The target is a DUF5615 family PIN-like protein from Cyanophyceae.

Target sequence: MVWQEVCAEKRFFITLDLDFSDVRRFPPGTHPGILLLRSRNRSRQAVLEILTRVVNEQSLTALKGCLVVADEIQTRIRRPLQNP

Starting nanobody, numbered sequentially along the chain: QVQLVESGGGLVQAGGSLRLSCAASGSIEDFNIAGWYRQAPGKQREVVATSAPYLSPKYADSVKGRFTISRDNDKNTVDLQMNNLKPEDTADYYCRAVRLDEGGVLHEYWGQGTQVTVSS

Structure prediction before any mutation:
């Protein structure tokens, strides 16, 4: 899926690609939300553990427009500057 | 379009049991994460239990040992068995499913809810 389709569909996106951590290219508030997984263990189970933790703590609506960076133990959220 | 339909709610006395069931209109195998949430009047919605492939179920501390989540891919359901119910379990209970597609997009679905009332 190309980035333009993700933004046009307003869908929350998960990736392992560190390029999406560049807030100058992907500013919070200009996209539907990105979950960047920083996991050394790329097994399906390890990814699901991180994903489950993130979505249990936050609804996808609450993460709209945010850059969420998560590894096996931490979740960090970069939010847009302004409320809707 | 995927729909989630909850059933099994109702009025029960403290100490009793209820089984909630969540039926999906699409294949439940397509959902990576499924779970039950609840919201009591005037409170924020909270996670009760979640299930994902390859992982042990996870539970809120307040329900551990009393509630059991199970997933049945053949029946296309996610169930919550609630035992030893307490008045503080009174809430609207919602089924939630999250699917991660091949393009890395998360799809979130909620049911309309089912009311559980536990009388003392």
């Amino acid at each position: 899926m190309v980035w333009q389709e993700v933004c046009a569909e307003k869908r929350f996106f998960i990736t392992l690609d560190l390029d999406f951590s560049d807030v100058r290219r992907f500013p919070p508030g200009t996209h539907p939300g990105i979950l960047l997984l920083r996991s050394r263990n790329r097994s399906r189970q390890a990814v699901l553990e991180i994903l489950t933790r993130v979505v249990n703590e936050q609804s996808l609506t609450a993460l709209k427009g945010c850059l969420v960076v998560a590894d096996e133990i931490q979740t960090r959220i970069r939010r847009p500057l302004q409320n809707p | 379009q995927v729909q989630l339909v909850e059933s099994g709610g109702g009025l029960v006395q403290a100490g009793g049991s209820l089984r909630l069931s969540c039926a999906a209109s699409g294949s439940i195998e397509d959902f990576n994460i499924a779970g039950w949430y609840r919201q009591a009047p005037g409170k924020q919605r909270e996670v009760v239990a979640t299930s994902a492939p390859y992982l042990s179920p996870k539970y809120a501390d307040s329900v551990k040992g009393r509630f059991t989540i199970s997933r049945d891919n053949d029946k296309n359901t996610v169930d919550l068995q609630m035992n030893n119910l307490k008045p503080e379990d009174t809430a609207d209970y919602y089924c939630r499913a999250v699917r991660l597609d091949e393009g890395g997009v998360l799809h979130e679905y909620w049911g309309q809810g089912t009311q559980v009332t536990v009388s003392s």

All structures and outcomes described here were predicted by computation, and none was measured.

Round 1 made four edits to the binder: N to T at position 32, Y to E at 54, K to T at 58 and H to D at 107. N32 had rested on target L48, Y54 on target R44, Q45 and L48, and H107 on target R11, while K58 had no stable partner. The result was expected to be a much stronger binder and became the reference, the design on which further edits were built. E54 formed a salt bridge with target R44, and both D107 and the binder's unchanged D101 paired with target R11. The threonines only grazed the target. Matching acids to arginines probably drove the gain, although no edit was tested alone.

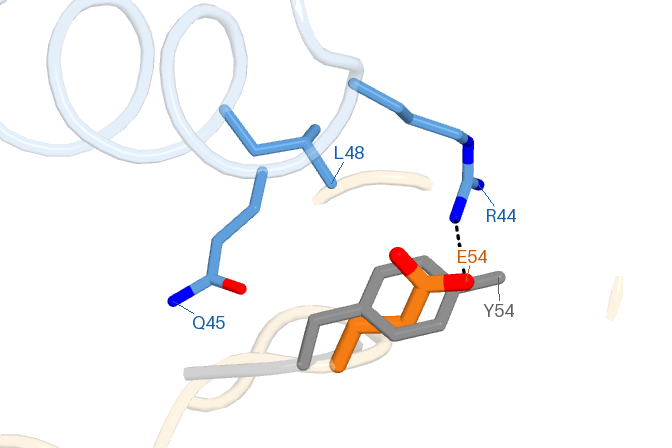
Y to E at position 54 beside target R44, Q45 and L48, with the old side chain gray, the new one orange and target residues blue. Each close-up shows one of several predicted models, with close polar atoms joined by dashes; a bond that most other predictions lack is treated as absent in the text.

Round 2 changed R to L at position 96 and G to W at 104, both in CDR3. R96 had hydrogen bonded to the backbone of target V55 and Q58, and G104 had shared a backbone hydrogen bond with target I14. This pair scored below the reference. W104 kept its backbone bond and added packing against target I14 and V47, but L96 merely brushed target V55. A leucine side chain cannot donate hydrogen bonds, so losing the arginine was a plausible cause.

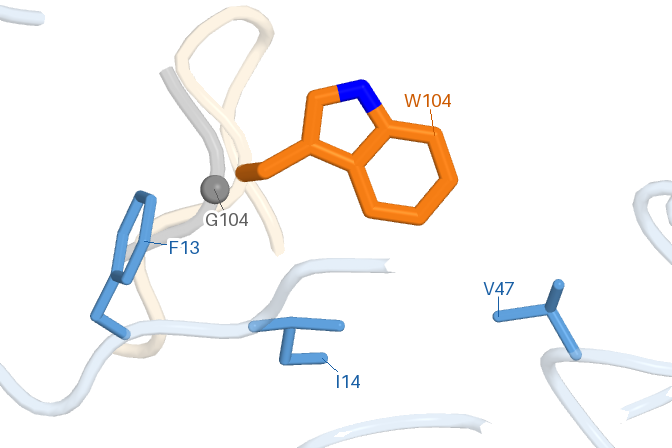
G to W at position 104, with target F13, I14 and V47.

Round 3 tried T to F at position 32, which had lightly touched target L48, and L to I at 100, which had lain against target I14. The edits were expected to reduce affinity. F32 settled against target L48 and L51, and I100 still met target I14, while binder V98 lost its packing on target V55. These contacts did not clearly explain the decline.

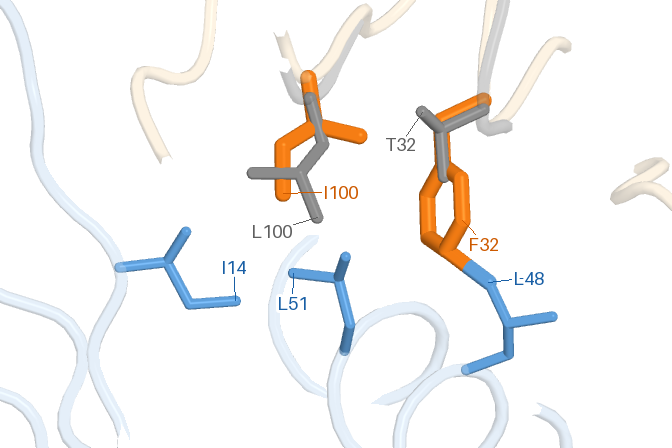
L to I at position 100 and T to F at 32, with target I14, L48 and L51.

Round 4 made a single edit, E to L at position 108. The glutamate had sat against target S59 and L60 and hydrogen bonded to the backbone of the latter. The variant scored far below the reference. L108 still touched target L60, but the hydrogen bond was gone, as were the bond from binder R96 to target Q58 and some packing by binder V98 and L106. The glutamate may have been an anchor that positioned much of CDR3.

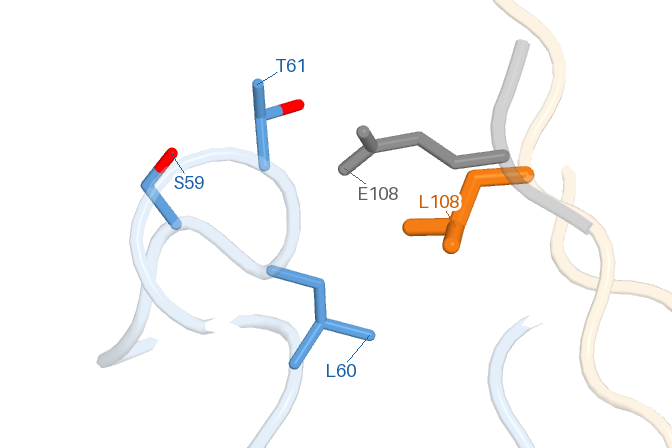
E to L at position 108, with target S59, L60 and T61.

Round 5 altered CDR2, with P to L at position 53 and S to T at 56. P53 had only skimmed target L48, and S56 had made no lasting contact. The combination was expected to enhance affinity and became the new reference. Neither new side chain engaged the target any more closely, but binder E54 now also leaned on target L48. Replacing the rigid proline might have let the loop settle, though the contacts offered little evidence.

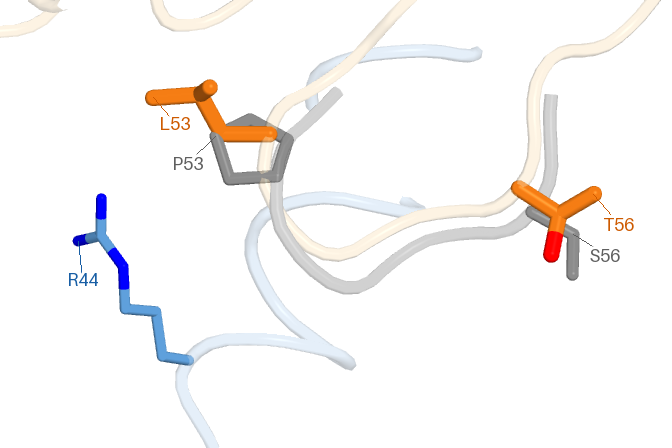
P to L at position 53 and S to T at 56, with target R44.

Round 6 combined I to Q at position 33 with E to S at 54. I33, in CDR1, had covered L51, T52 and V55 on a target helix, and E54 had held the salt bridge to target R44. This design was expected to be a far weaker binder. It could not be placed reliably on the target, leaving no new contacts to interpret. Putting a polar amide on a largely hydrophobic patch and removing a charge pair could each have contributed.

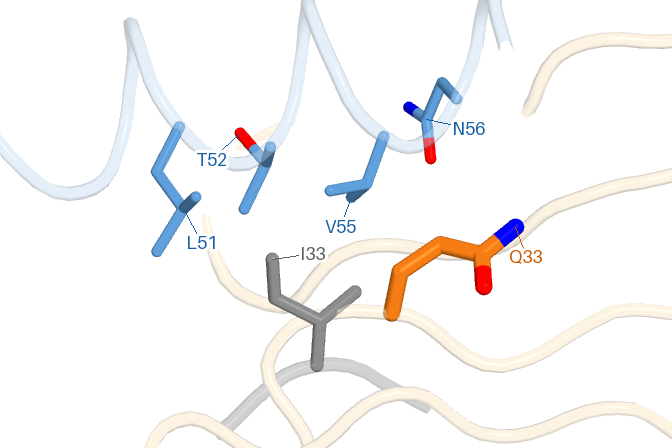
I to Q at position 33, with target L51, T52, V55 and N56.

Round 7 introduced L to T at position 53, L to I at 55, G to R at 104 and L to R at 106. L53 had grazed target L48, and L55 had lain across target Q45, L48 and E49. G104 and L106 had made backbone bonds to target I14 and F12 respectively, with the leucine nestled among target F12, I14, L51 and L60. The set scored far below the reference, and no dependable binding arrangement emerged. A charged arginine in that hydrophobic pocket was one likely culprit.

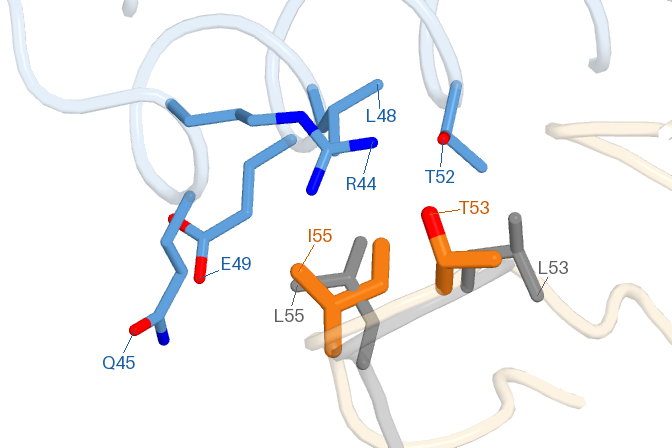
L to I at position 55 and L to T at 53, with target R44, Q45, L48, E49 and T52.

Round 8 changed E to W at position 54, L to N at 55, T to L at 58 and L to Q at 106. E54 had paired with target R44, L55 had rested on the same helix, T58 had brushed target N56, and L106 had filled the pocket. Together the edits were expected to reduce affinity sharply. W54 traded the salt bridge for contacts with target L48, L51 and T52, N55 hydrogen bonded to target Q45, and L58 remained peripheral. Q106 left the pocket, and the backbone bonds to target F12 and I14 vanished, which probably outweighed anything gained on the helix.

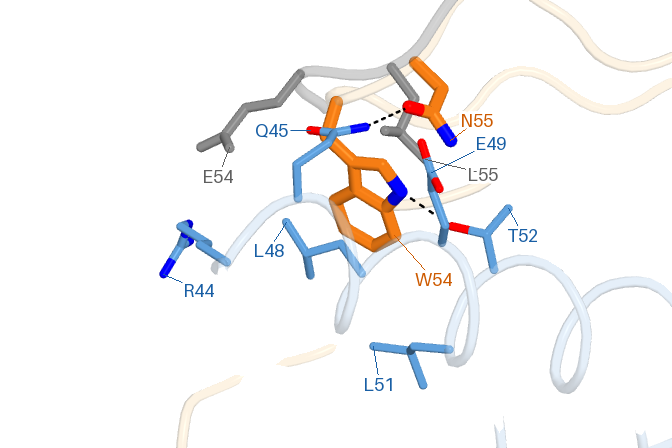
E to W at position 54 and L to N at 55, with target R44, Q45, L48, E49, L51 and T52.

Round 9 edited only the pocket residue that bonded to the backbone of target F12, with L to P at position 106. The variant was expected to be a weaker binder. P106 still touched target F12, I14 and L60, but lost both the backbone bond and the reach to target L51. Proline has no amide hydrogen and is shorter than leucine, which would account for both losses.

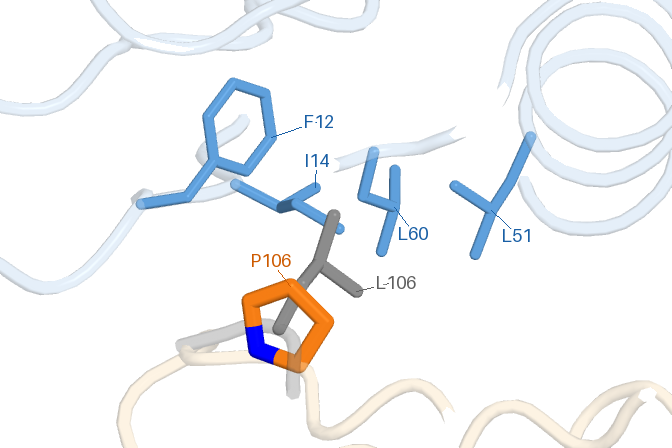
L to P at position 106, with target F12, I14, L51 and L60.

Round 10 tested V to L at position 98, where the valine had hardly reached target V55. It scored above the reference and was carried forward. L98 fitted against target V55 and L60, and although binder I33 gave up its contact with target V55, the longer side chain seemed to fill this hydrophobic space better.

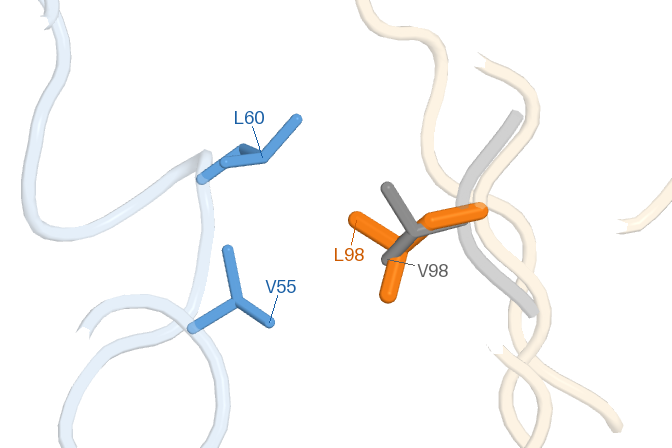
V to L at position 98, with target V55 and L60.

Round 11 brought T to N at position 50, L to I at 55, L to F at 106 and D to Y at 107. T50 had touched target T52 and hydrogen bonded to target N56, L55 had lain along the helix, L106 had occupied the pocket, and D107 had paired with target R11. A large reduction in affinity was expected. The binder's position on the target was too uncertain to read. Crowding in the pocket and the missing negative charge were possible reasons, but could not be separated from the other edits.

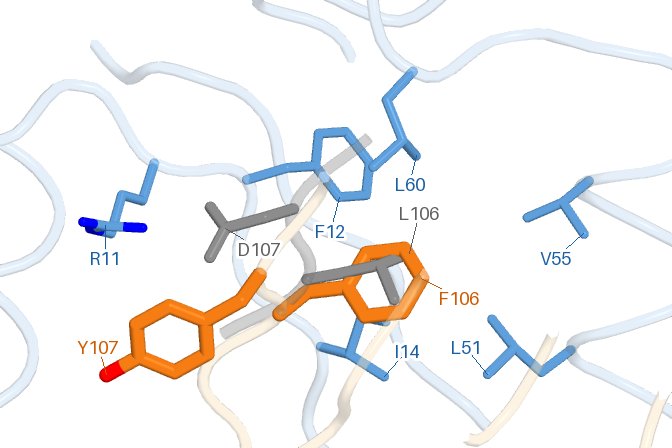
L to F at position 106 and D to Y at 107, with target R11, F12, I14, L51, V55 and L60.

Round 12 stayed within CDR3: R to G at position 96, L to Y at 100, G to R at 103 and D to E at 107. R96 had bonded to the backbone of target V55 and Q58, L100 had met target I14, G103 had skimmed target F13, and D107 had bridged to target R11. The design scored far below the reference. Y100 added contact with target L51, E107 kept the salt bridge, and R103 paired with target E5 and E9 while approaching the like-charged target R11. However, G96 made no stable contact, binder D101 lost its salt bridge, and binder E108 lost its bond to target L60. The new charge pairs apparently could not replace that network.

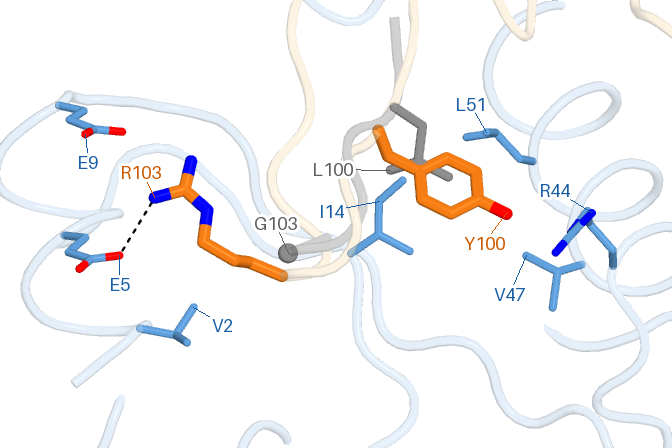
G to R at position 103 and L to Y at 100, with target V2, E5, E9, I14, R44, V47 and L51.

Round 13 swapped L to F at position 98, which had been seated against target V55 and L60. This edit was expected to reduce affinity. F98 kept both partners, but the binder's framework Y37 switched its hydrogen bond from target V55 to N56, and binder V47 and R96 lost packing. The ring may have been bulky enough to displace its neighbours.

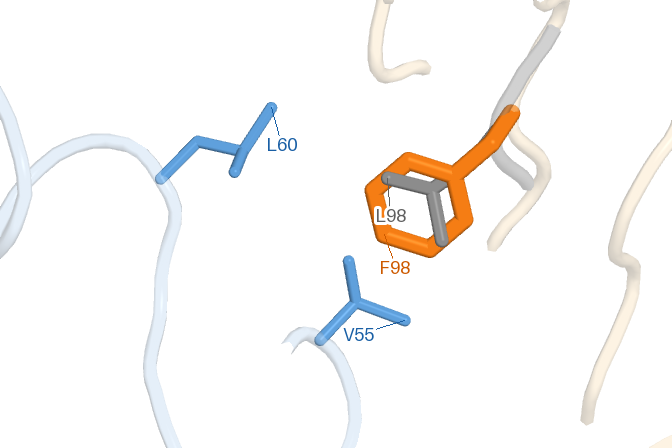
L to F at position 98, with target V55 and L60.

Round 14 changed L to V at position 53, L to T at 98, L to I at 106 and D to Q at 107. Beforehand, L53 had grazed target L48, L98 had covered target V55 and L60, L106 had sat in the pocket, and D107 had paired with target R11. A much weaker binder was expected. V53, T98 and Q107 made only glancing contacts, and I106 kept the backbone bond but no longer reached target L51. Thinner hydrophobic packing and the lost salt bridge probably added up.

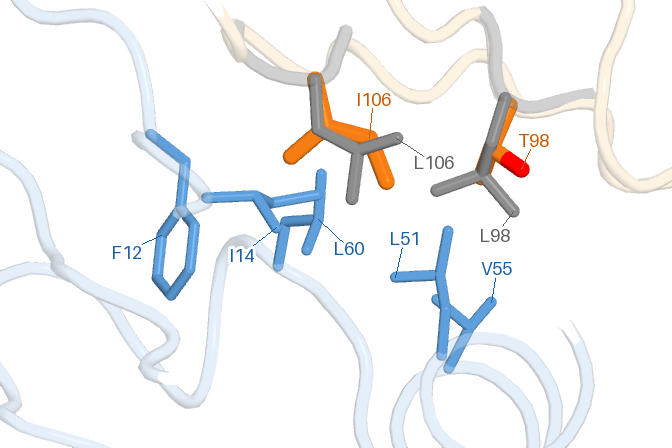
L to I at position 106 and L to T at 98, with target F12, I14, L51, V55 and L60.

Round 15 paired L to F at position 98 with L to Y at 106. Both leucines had touched target L60, with L98 also on target V55 and L106 bonded to target F12. The pair scored far below the reference. F98 retained only target V55, while Y106 met target I14, L51 and L60 but lost its packing and backbone bond with F12. Since F98 alone had cost less, the tyrosine likely added to the damage, perhaps because adjacent rings could not both fit.

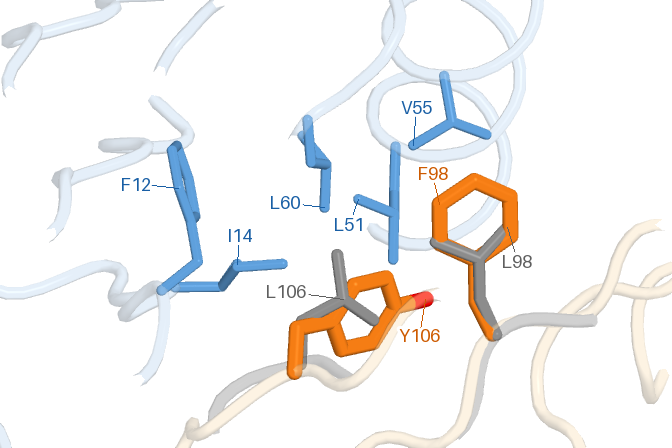
L to Y at position 106 and L to F at 98, with target F12, I14, L51, V55 and L60.

Round 16 repeated E to L at position 108, now with L53, T56 and L98 in the binder. The glutamate had still been lying against target S59 and bonding to the backbone of target L60. Again the edit was expected to reduce affinity greatly. L108 had no lasting contact, and binder R96 once more lost its bond to target Q58, supporting the idea of E108 as an anchor.

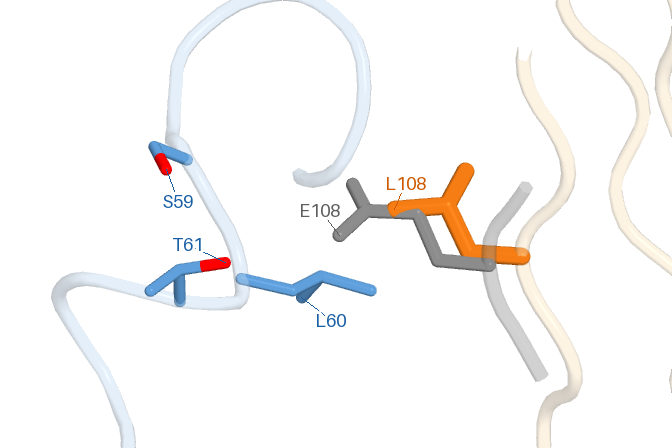
E to L at position 108, with target S59, L60 and T61.

Round 17 restored two starting residues, with E to Y at position 54 and L to V at 98. E54 had paired with target R44, and L98 had pressed against target V55 and L60. The variant scored below the reference. Y54 hydrogen bonded to target R44 and rested on target L48, while V98 fell out of contact. The shorter valine was a likely cause, given round 10, and the tyrosine's share remained unclear.

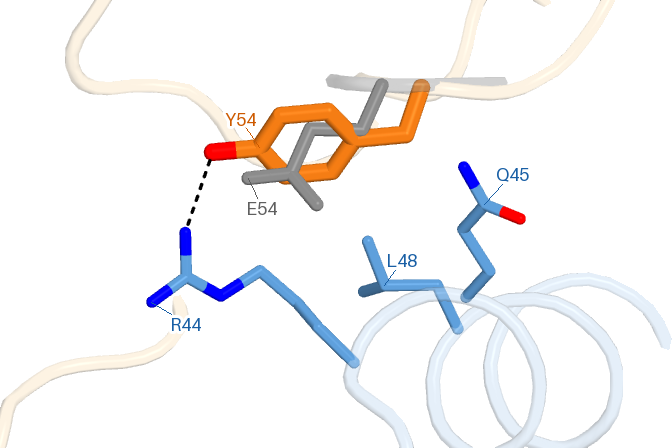
E to Y at position 54, with target R44, Q45 and L48.

The best design overall came from round 10 and carried the edits of rounds 1, 5 and 10. It was expected to be a far stronger binder than the starting nanobody, with moderate confidence in its predicted interface.

Final sequence: QVQLVESGGGLVQAGGSLRLSCAASGSIEDFTIAGWYRQAPGKQREVVATSALELTPTYADSVKGRFTISRDNDKNTVDLQMNNLKPEDTADYYCRALRLDEGGVLDEYWGQGTQVTVSS

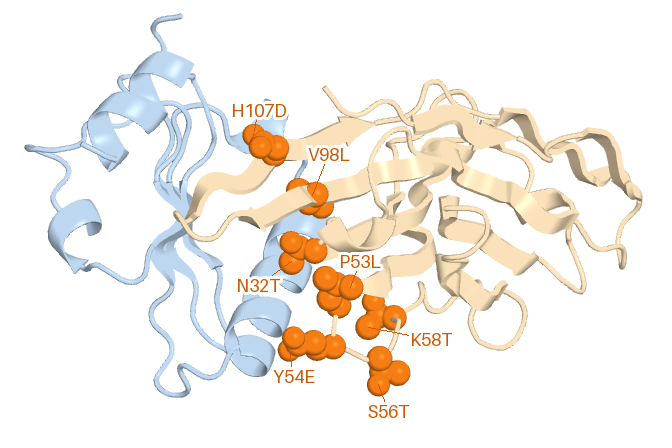
The whole final complex, with the target pale blue, the binder pale orange and side chains that differ from the start as orange spheres.

The predictions favored a binder that covered the target's hydrophobic patch of F12, I14, L51, V55 and L60 with medium-sized aliphatic side chains. Leucine did better than valine or phenylalanine at binder position 98, and every design that replaced binder L106 scored lower, though only proline was tested alone. Binder I33, L55 and L100 extended the packing.

Around that core, the predictions favored acids at binder positions 54, 101 and 107, facing target R44 and R11, although that evidence came from combined edits. They also favored keeping hydrogen bonds to the target's backbone through binder R96, G104, L106 and, most clearly, E108. The changes to avoid were leucine in place of that glutamate, proline, polar residues or aromatic rings at position 106, and large side chains that gained contacts while the existing hydrogen bonds and salt bridges were lost.